# Fitting a nanobody to an alkylhydroperoxidase family enzyme

A histidine set among methionines, phenylalanines and tyrosines is the landmark of this binding site, a polar group beside a largely hydrophobic pocket. The target is an alkylhydroperoxidase family enzyme with a CxxC motif, from Actinomycetes, and the binder is a nanobody (VHH). All structures and effects on binding described here are computed predictions, with no measurement behind them.

Target sequence: MRMPPVEPSVLTGEQRQLDEHVRKMMSGLHMPFTSTDENGALIGPFPVMLRFPGLARPLLEWFTSVTSGGVLPARVREVAILTTGSRYGAAYELYSHSRVAAAVGLPSGVIAGLAAGRRPSELTSEEAVAHDVAARLHSGAPLPEALYRAAVDCFGETGTAELVFLIAQYASVAMVLNAYDVPVPADAG

Starting nanobody: QVQLVESGGGLVQPGGSLRLSCAASGFKISKFRLTWVRQAPGKGPEWIADILRNGTTYRDDSTKGRFTISRDNAKNTLYLQMTSLKPEDTALYYCTAVKYVALLFGGLLLYRGPGTQVTVSS

Predicted structure:
Amino acid sequence: MRMPPVEPSVLTGEQRQLDEHVRKMMSGLHMPFTSTDENGALIGPFPVMLRFPGLARPLLEWFTSVTSGGVLPARVREVAILTTGSRYGAAYELYSHSRVAAAVGLPSGVIAGLAAGRRPSELTSEEAVAHDVAARLHSGAPLPEALYRAAVDCFGETGTAELVFLIAQYASVAMVLNAYDVPVPADAG
Amino acid sequence: QVQLVESGGGLVQPGGSLRLSCAASGFKISKFRLTWVRQAPGKGPEWIADILRNGTTYRDDSTKGRFTISRDNAKNTLYLQMTSLKPEDTALYYCTAVKYVALLFGGLLLYRGPGTQVTVSS
Repeated sequence: MRMPPVEPSVLTGEQRQLDEHVRKMMSGLHMPFTSTDENGALIGPFPVMLRFPGLARPLLEWFTSVTSGGVLPARVREVAILTTGSRYGAAYELYSHSRVAAAVGLPSGVIAGLAAGRRPSELTSEEAVAHDVAARLHSGAPLPEALYRAAVDCFGETGTAELVFLIAQYASVAMVLNAYDVPVPADAG
Repeated sequence: QVQLVESGGGLVQPGGSLRLSCAASGFKISKFRLTWVRQAPGKGPEWIADILRNGTTYRDDSTKGRFTISRDNAKNTLYLQMTSLKPEDTALYYCTAVKYVALLFGGLLLYRGPGTQVTVSS
């Protein structure tokens, strides 16, 4: 493990402030996935972020700006996120968001299909558009006009922008997870 | 303190109508994405409809035209109006409220009610 979890007792200065900030934000949340290890240390992308708080704080702010006040349905967000995680093979992203996807009502077959890199036939119209936008953007080509218009028809201009920025956010975090070979927790299923 | 409680279920004949309510306490539904989900015995959860913070709704194609999601922010209550009910609609119906918190990898507030049973039979 390139970046093992950092026990809270050894954090100092800005690292400790960031850790406390993240834990305060998590307080009282329903977390359908494991976010701390047996010693109470944050896992996932946080060991990297705690070691480099100057890089991490802008990333967290960027996530906040897209996540807060967004207009996309939760199920649509999770389709785009799982499509992104599958494209980059980001194991922790797939682990955590498969559980979030289940919690927001995606069927297990759809989740398994998206995680495997497939386009499930059971996607609703809006979910299919979200999948196709994510898949096309990850191929490194501009969206075809018809797909762009389908996104605007489904989500409006504001929702389409949310979708595009969400896809970019989770691609960036997938790269961080892969750079540091971040493992999944033992309860991954 | 935080609670979602569904009501309005029951036994109804095919072709009938029901209005389900989901009353929230301990939080304001206007701040959340709200969803109706159903689960028939031996099956996984099935999404029915969403209503977003701005009032925009999304509905599953199979119930489109028969089921309508709505909310009353003043009463802090979510509704599902069901018409032209079929035996296939028999399920436990529950509501969820989701707010994404600004955490990397999607920490969320998720509230879910225990559900209300809808049984459609002759």

Residues are numbered sequentially along each chain, without an antibody numbering scheme, which makes the target's histidine H97. In the starting model, the nanobody's CDR3 loop places L103, L104 and F105 in the pocket beside it. CDR1 and CDR2 meet a second patch, around the target loop from G70 to P73. Each mutant is built on the current lead, the best design so far, and compared with it.

## The CDR3 loop and its CDR2 neighbours

The first mutant, A102G, is favored by the calculation. In the starting design, A102 of CDR3 rests against the helical target residue T64, whereas glycine forms a backbone hydrogen bond with it. Elsewhere, binder N54 gains contact with target V71, and binder V98 with target V104. Removing the methyl group plausibly lets the main chain approach the helix more closely. This mutant becomes the current lead.

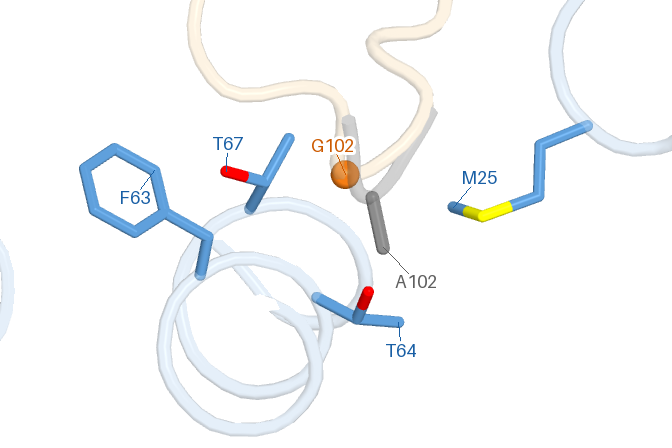
A102G is shown with the old side chain in gray, the new residue in orange, and target M25, F63, T64 and T67 in blue. Each close-up shows one of several predicted models, with close polar atoms joined by dashes; the text goes by what most predictions agree on, which may be fewer bonds.

D50V with L103M is strongly disfavored. In the current lead, D50 of CDR2 forms a salt bridge with target R75, and L103 lies against target M25 and M26. The mutant has no reliably predicted placement, so its contacts cannot be read. Valine cannot pair with a charge, and methionine is more flexible than leucine, but either mutation could be responsible. Neither is kept.

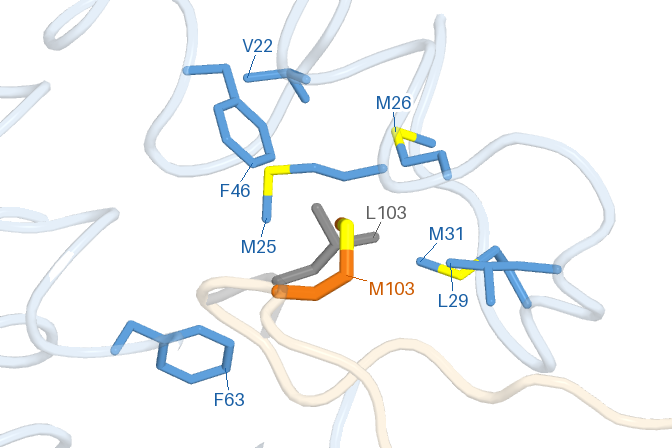
L103M is shown among target residues including V22, M25, M26 and F46.

The calculation also strongly disfavors G102Y. Glycine offers its backbone to target T64, while the tyrosine mutant yields no dependable complex. Since even alanine fares less well than glycine here, the likely explanation is a lack of room beside the helix. G102 stays.

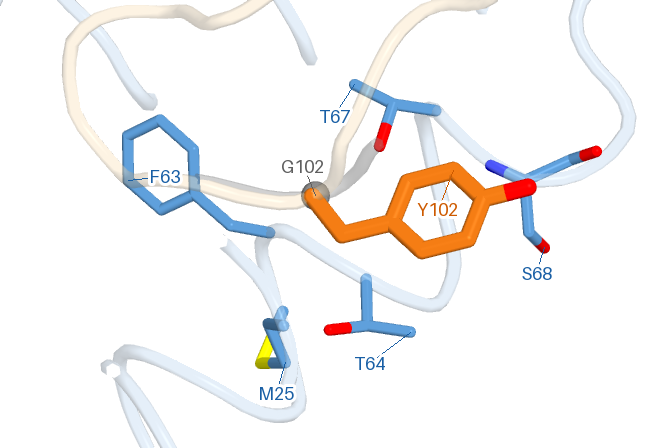
G102Y is shown beside target M25, F63, T64, T67 and S68.

G106V, further along CDR3, is strongly disfavored. The glycine only grazes target F33, H97, V100 and Y170, yet with valine the nanobody cannot be positioned with confidence. A residue with little contact can still matter: glycine may allow a turn that a β-branched side chain resists. The current lead is unchanged.

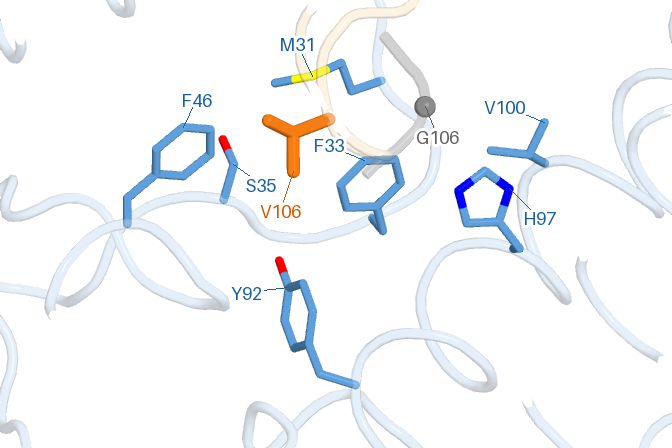
G106V is shown with target residues including F33, Y92, H97 and V100.

Combining N54I and L108H gives a mutant that the calculation strongly disfavors. Beforehand, N54 of CDR2 touches target V71, while L108 of CDR3 leans on target P32 and V100 and pairs its backbone with that of target H30. No trustworthy arrangement emerges afterwards. A more polar histidine may suit those nonpolar neighbours poorly, but its effect cannot be separated from that of N54I, and both are dropped.

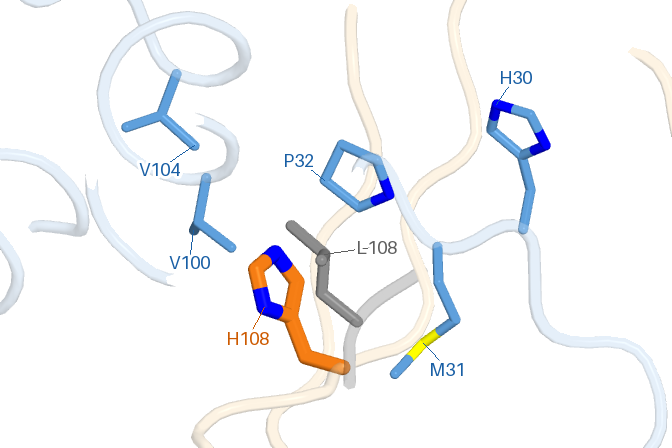
L108H is shown near target H30, M31, P32, V100 and V104.

Y100K together with G102Y is strongly disfavored. Binder Y100 normally lies against target T67, A74 and R77 and hydrogen bonds to E78, while binder G102 bonds to target T64. The mutant's binding geometry is too uncertain to interpret. Because G102Y does comparable damage alone, this discarded pair says little about lysine at position 100.

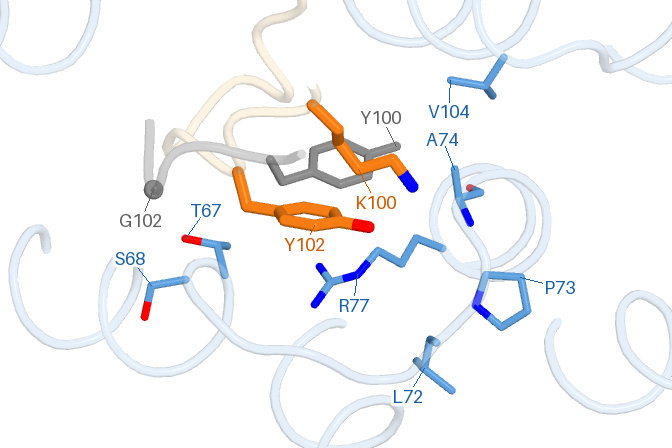
Y100K and G102Y are shown with target residues including T67, S68, A74 and R77.

## The hydrophobic pocket and the proline loop

F105T is favored by the calculation. In the current lead, the phenylalanine contacts target F33, S35, P45, F46 and Y92, and its backbone hydrogen bonds to H97. Threonine keeps target F33, P45 and Y92, and the backbone bond moves to S96. The contact between binder V98 and target V104 disappears.

The smaller residue is thus preferred despite reduced packing. Perhaps it lets the loop sit more comfortably, although the contacts do not establish this. T105 joins G102 in the current lead.

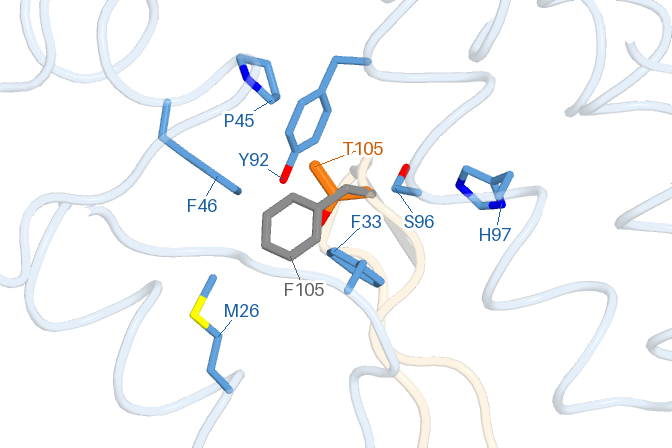
F105T is shown among target residues including F33, P45, Y92, S96 and H97.

The calculation strongly disfavors L52Y paired with G106S. L52 of CDR2 covers target V71, L72 and P73, and G106 lightly brushes target F33, H97 and V100. No credible placement is found for the mutant. Tyrosine may be too bulky for the target loop, or serine may disturb the CDR3 turn, and the pair cannot distinguish these possibilities. Neither is carried forward.

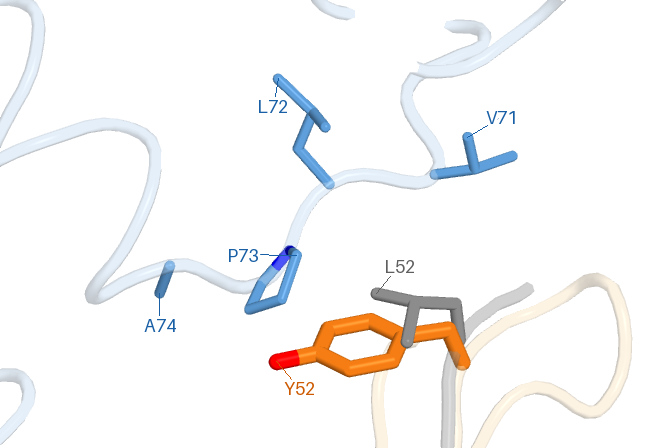
L52Y is shown against target V71, L72, P73 and A74.

L52M with L104P is favored. Methionine preserves the leucine's contacts with target V71, L72 and P73, so the visible change lies in the pocket. There, L104 reaches target P45, M49, L59, L60, F63 and V173, with a backbone hydrogen bond to Y170. Proline covers less, mainly target F63 and V173, but keeps the Y170 bond and adds a backbone bond to H97. Binder L103 and T105 also gain contact with target F46.

Proline restricts the backbone and may hold the loop tip in a useful shape. Neither mutation is tested alone, however, so the credit belongs to the pair, and both enter the current lead.

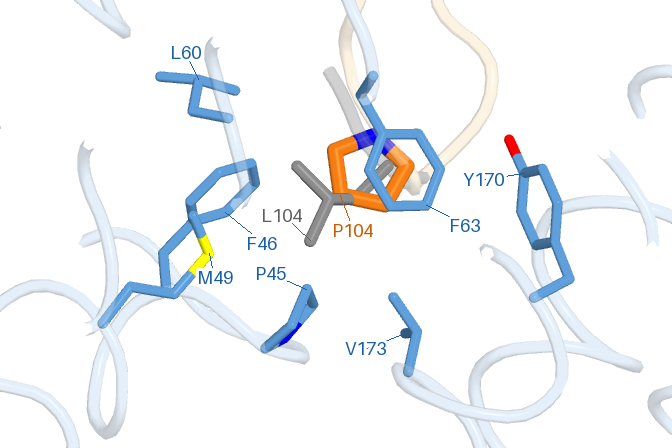
L104P is shown with target residues including F46, L60, F63, Y170 and V173.

Next come R33E and V101G, which together are favored by the calculation. R33 of CDR1 touches target P73 and A74, bonds to the L72 backbone and forms a salt bridge with E162, but it also sits near the positive charge of target R77. Glutamate keeps the packing, gives up the salt bridge and bonds to the backbone of target A74. In CDR3, V101 rests on target M25 and L29, which glycine hardly reaches.

Neighbouring residues adjust. Binder D50 meets target P73, binder Y58 bonds to the target V71 backbone, and binder L103 reaches target V22. Binder N54 and L108 lose target V71 and V100, respectively. Relief of charge repulsion is one plausible cause and added loop freedom is another. Both mutations are carried forward.

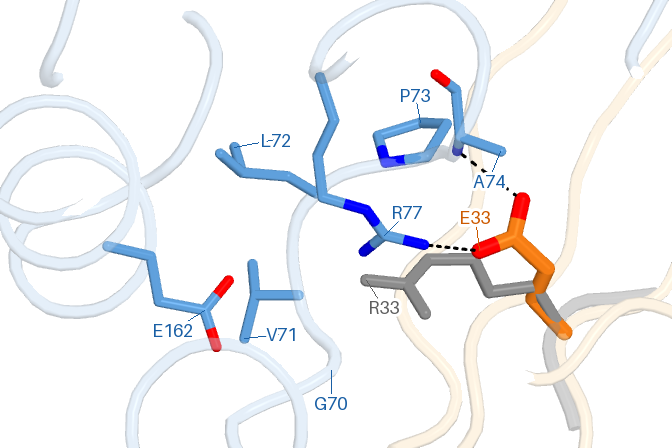
R33E is shown near target residues including L72, P73, A74, R77 and E162.

## The methionine side of the pocket

G106W is strongly disfavored by the calculation. Where glycine skims target F33, H97 and V100, tryptophan presses on target F46. At the same time, binder P104 loses its backbone hydrogen bonds to target H97 and Y170, and binder T105 loses its bond to target S96. The large ring seems to gain its contact by displacing the loop tip from these polar anchors, and it is not kept.

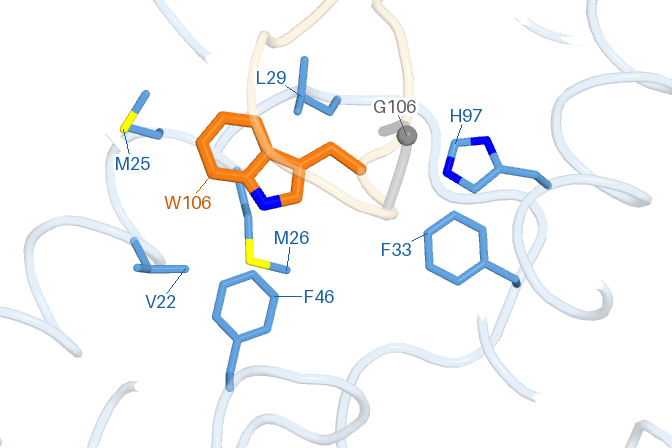
G106W is shown among target residues including M26, F33, F46 and H97.

The double mutant L103Q and G107S is disfavored. Glutamine retains the leucine's contacts with target M25, M26 and F46 but loses V22. Serine settles against target L29 and M31, which glycine only brushes, and binder G102 recovers a backbone bond to target T64 that the current lead lacks. Burying a polar amide among hydrophobic side chains may outweigh these gains, although the serine could also contribute. The current lead stands.

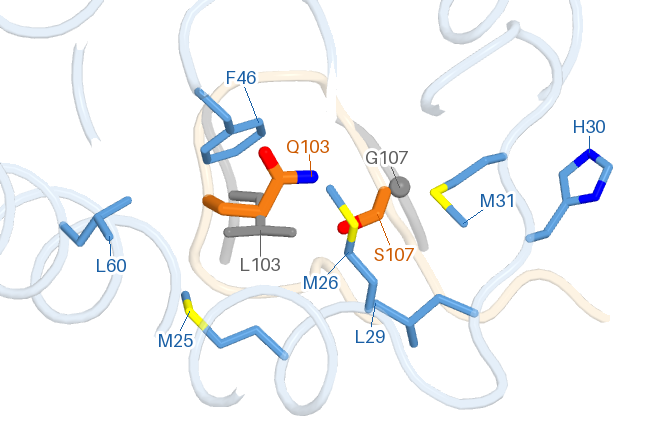
L103Q and G107S are shown with target residues including M25, M26, L29, M31 and F46.

## The CDR2 face and the CDR3 turn

With D50Q, the calculation shows no clear preference. In the current lead, D50 touches target P73 and no longer makes its original salt bridge. Glutamine lies along target R75 and hydrogen bonds to it. Binder N54 regains target V71, and binder Y58 shifts its bond from the backbone of target V71 to that of C154. Binder W47 and M52 lose target T124 and L72, respectively.

The gains and losses appear to cancel, suggesting that a negative charge is not essential here in this design. D50 is retained.

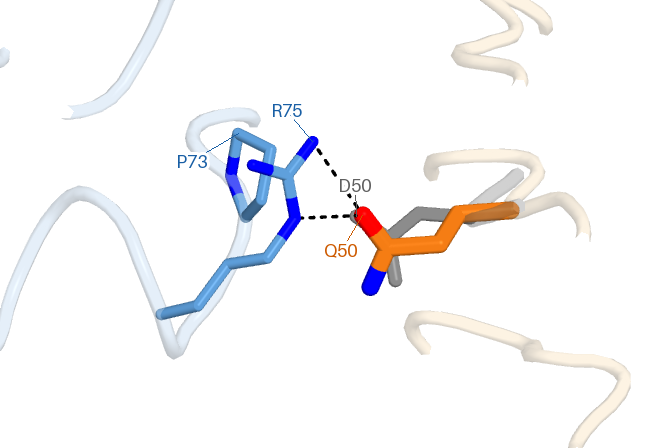
D50Q is shown beside target P73 and R75.

R53E combined with Y58A is disfavored. R53 hydrogen bonds to the backbone of target S68, whereas glutamate scarcely reaches G69 and G70. Y58 bonds to the target V71 backbone and covers P73, E126 and F155, whereas alanine makes only glancing contact with target R75 and E126. Framework W47 trades target T124 for target V104 and G105, and binder D50 and Y100 lose target P73 and T67, respectively. Each mutation removes an anchor, so either could explain the result, and neither is adopted.

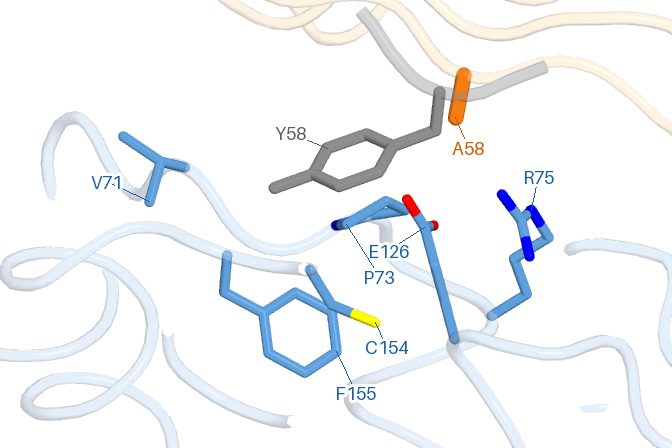
Y58A is shown with target residues including V71, P73, E126 and F155.

The calculation disfavors G106M. In place of glycine's faint contacts with target F33, H97 and V100, methionine reaches M25, M26 and L29. Binder G102 gains backbone hydrogen bonding to target T64, and binder L103 exchanges target M26 for L60, but binder P104 loses its bonds to target H97 and Y170. The penalty is milder than with valine or tryptophan, so size alone does not explain this position. A flexible, unbranched chain may adapt better while still disturbing the loop tip. G106 remains.

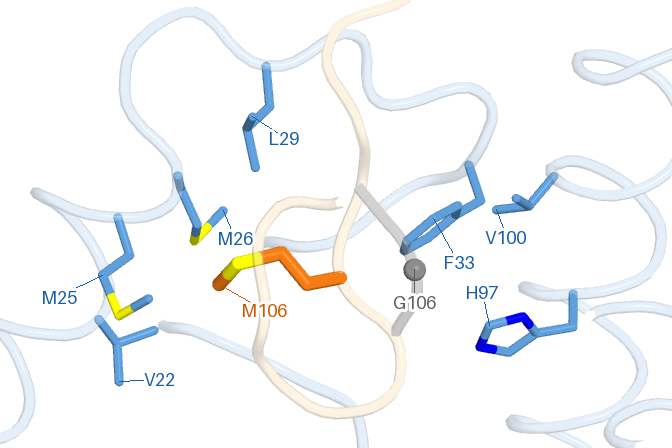
G106M is shown among target residues including M25, M26, L29 and H97.

## What this target wants from a binder

The best design overall carries R33E, L52M, V101G, A102G, L104P and F105T. The calculation strongly favors it over the starting nanobody, and its interface is predicted with confidence.

Final nanobody: QVQLVESGGGLVQPGGSLRLSCAASGFKISKFELTWVRQAPGKGPEWIADIMRNGTTYRDDSTKGRFTISRDNAKNTLYLQMTSLKPEDTALYYCTAVKYGGLPTGGLLLYRGPGTQVTVSS

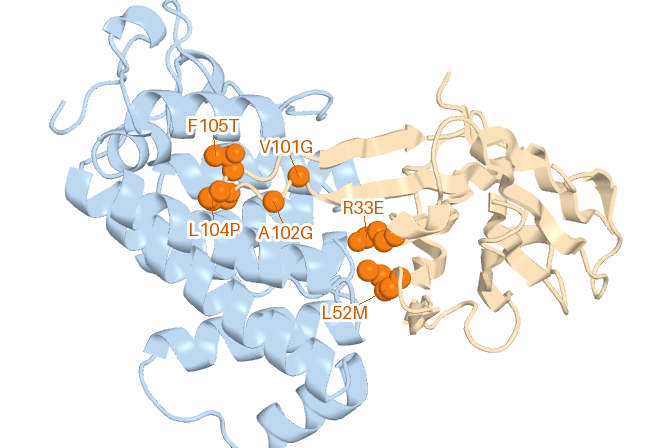
The whole final complex is shown with the target in pale blue, the binder in pale orange, and the side chains that differ from the start as orange spheres.

In the pocket, the predictions favor a compact CDR3 tip that combines hydrophobic packing with backbone hydrogen bonds. Binder L103 supplies a nonpolar side chain for target V22, M25, M26 and F46. The modestly sized P104 and T105 of the binder present their backbones to target H97, Y170 and S96. Glycine is preferred at binder positions 102 and 106 and is accommodated at 101. On the flanks, the aromatic binder Y100 bonds to target E78, and binder leucines 108 to 110 lie along target L29 and H30.

Around target P73, the favored design offers a flexible hydrophobic residue at 52, glutamate at 33, and R53 and Y58 to hydrogen bond with the target backbone. These preferences come from paired mutations, so their individual weights are uncertain. Binder position 50 takes aspartate or glutamine about equally well, and framework W47 and D61 extend the interface to target R75, T124 and S125.

The predictions argue most clearly against bulk at binder position 102 and against replacing G106, even when the new side chain adds packing. More tentatively, they discourage a polar residue at 103 and the removal of the CDR2 anchors at 53 and 58.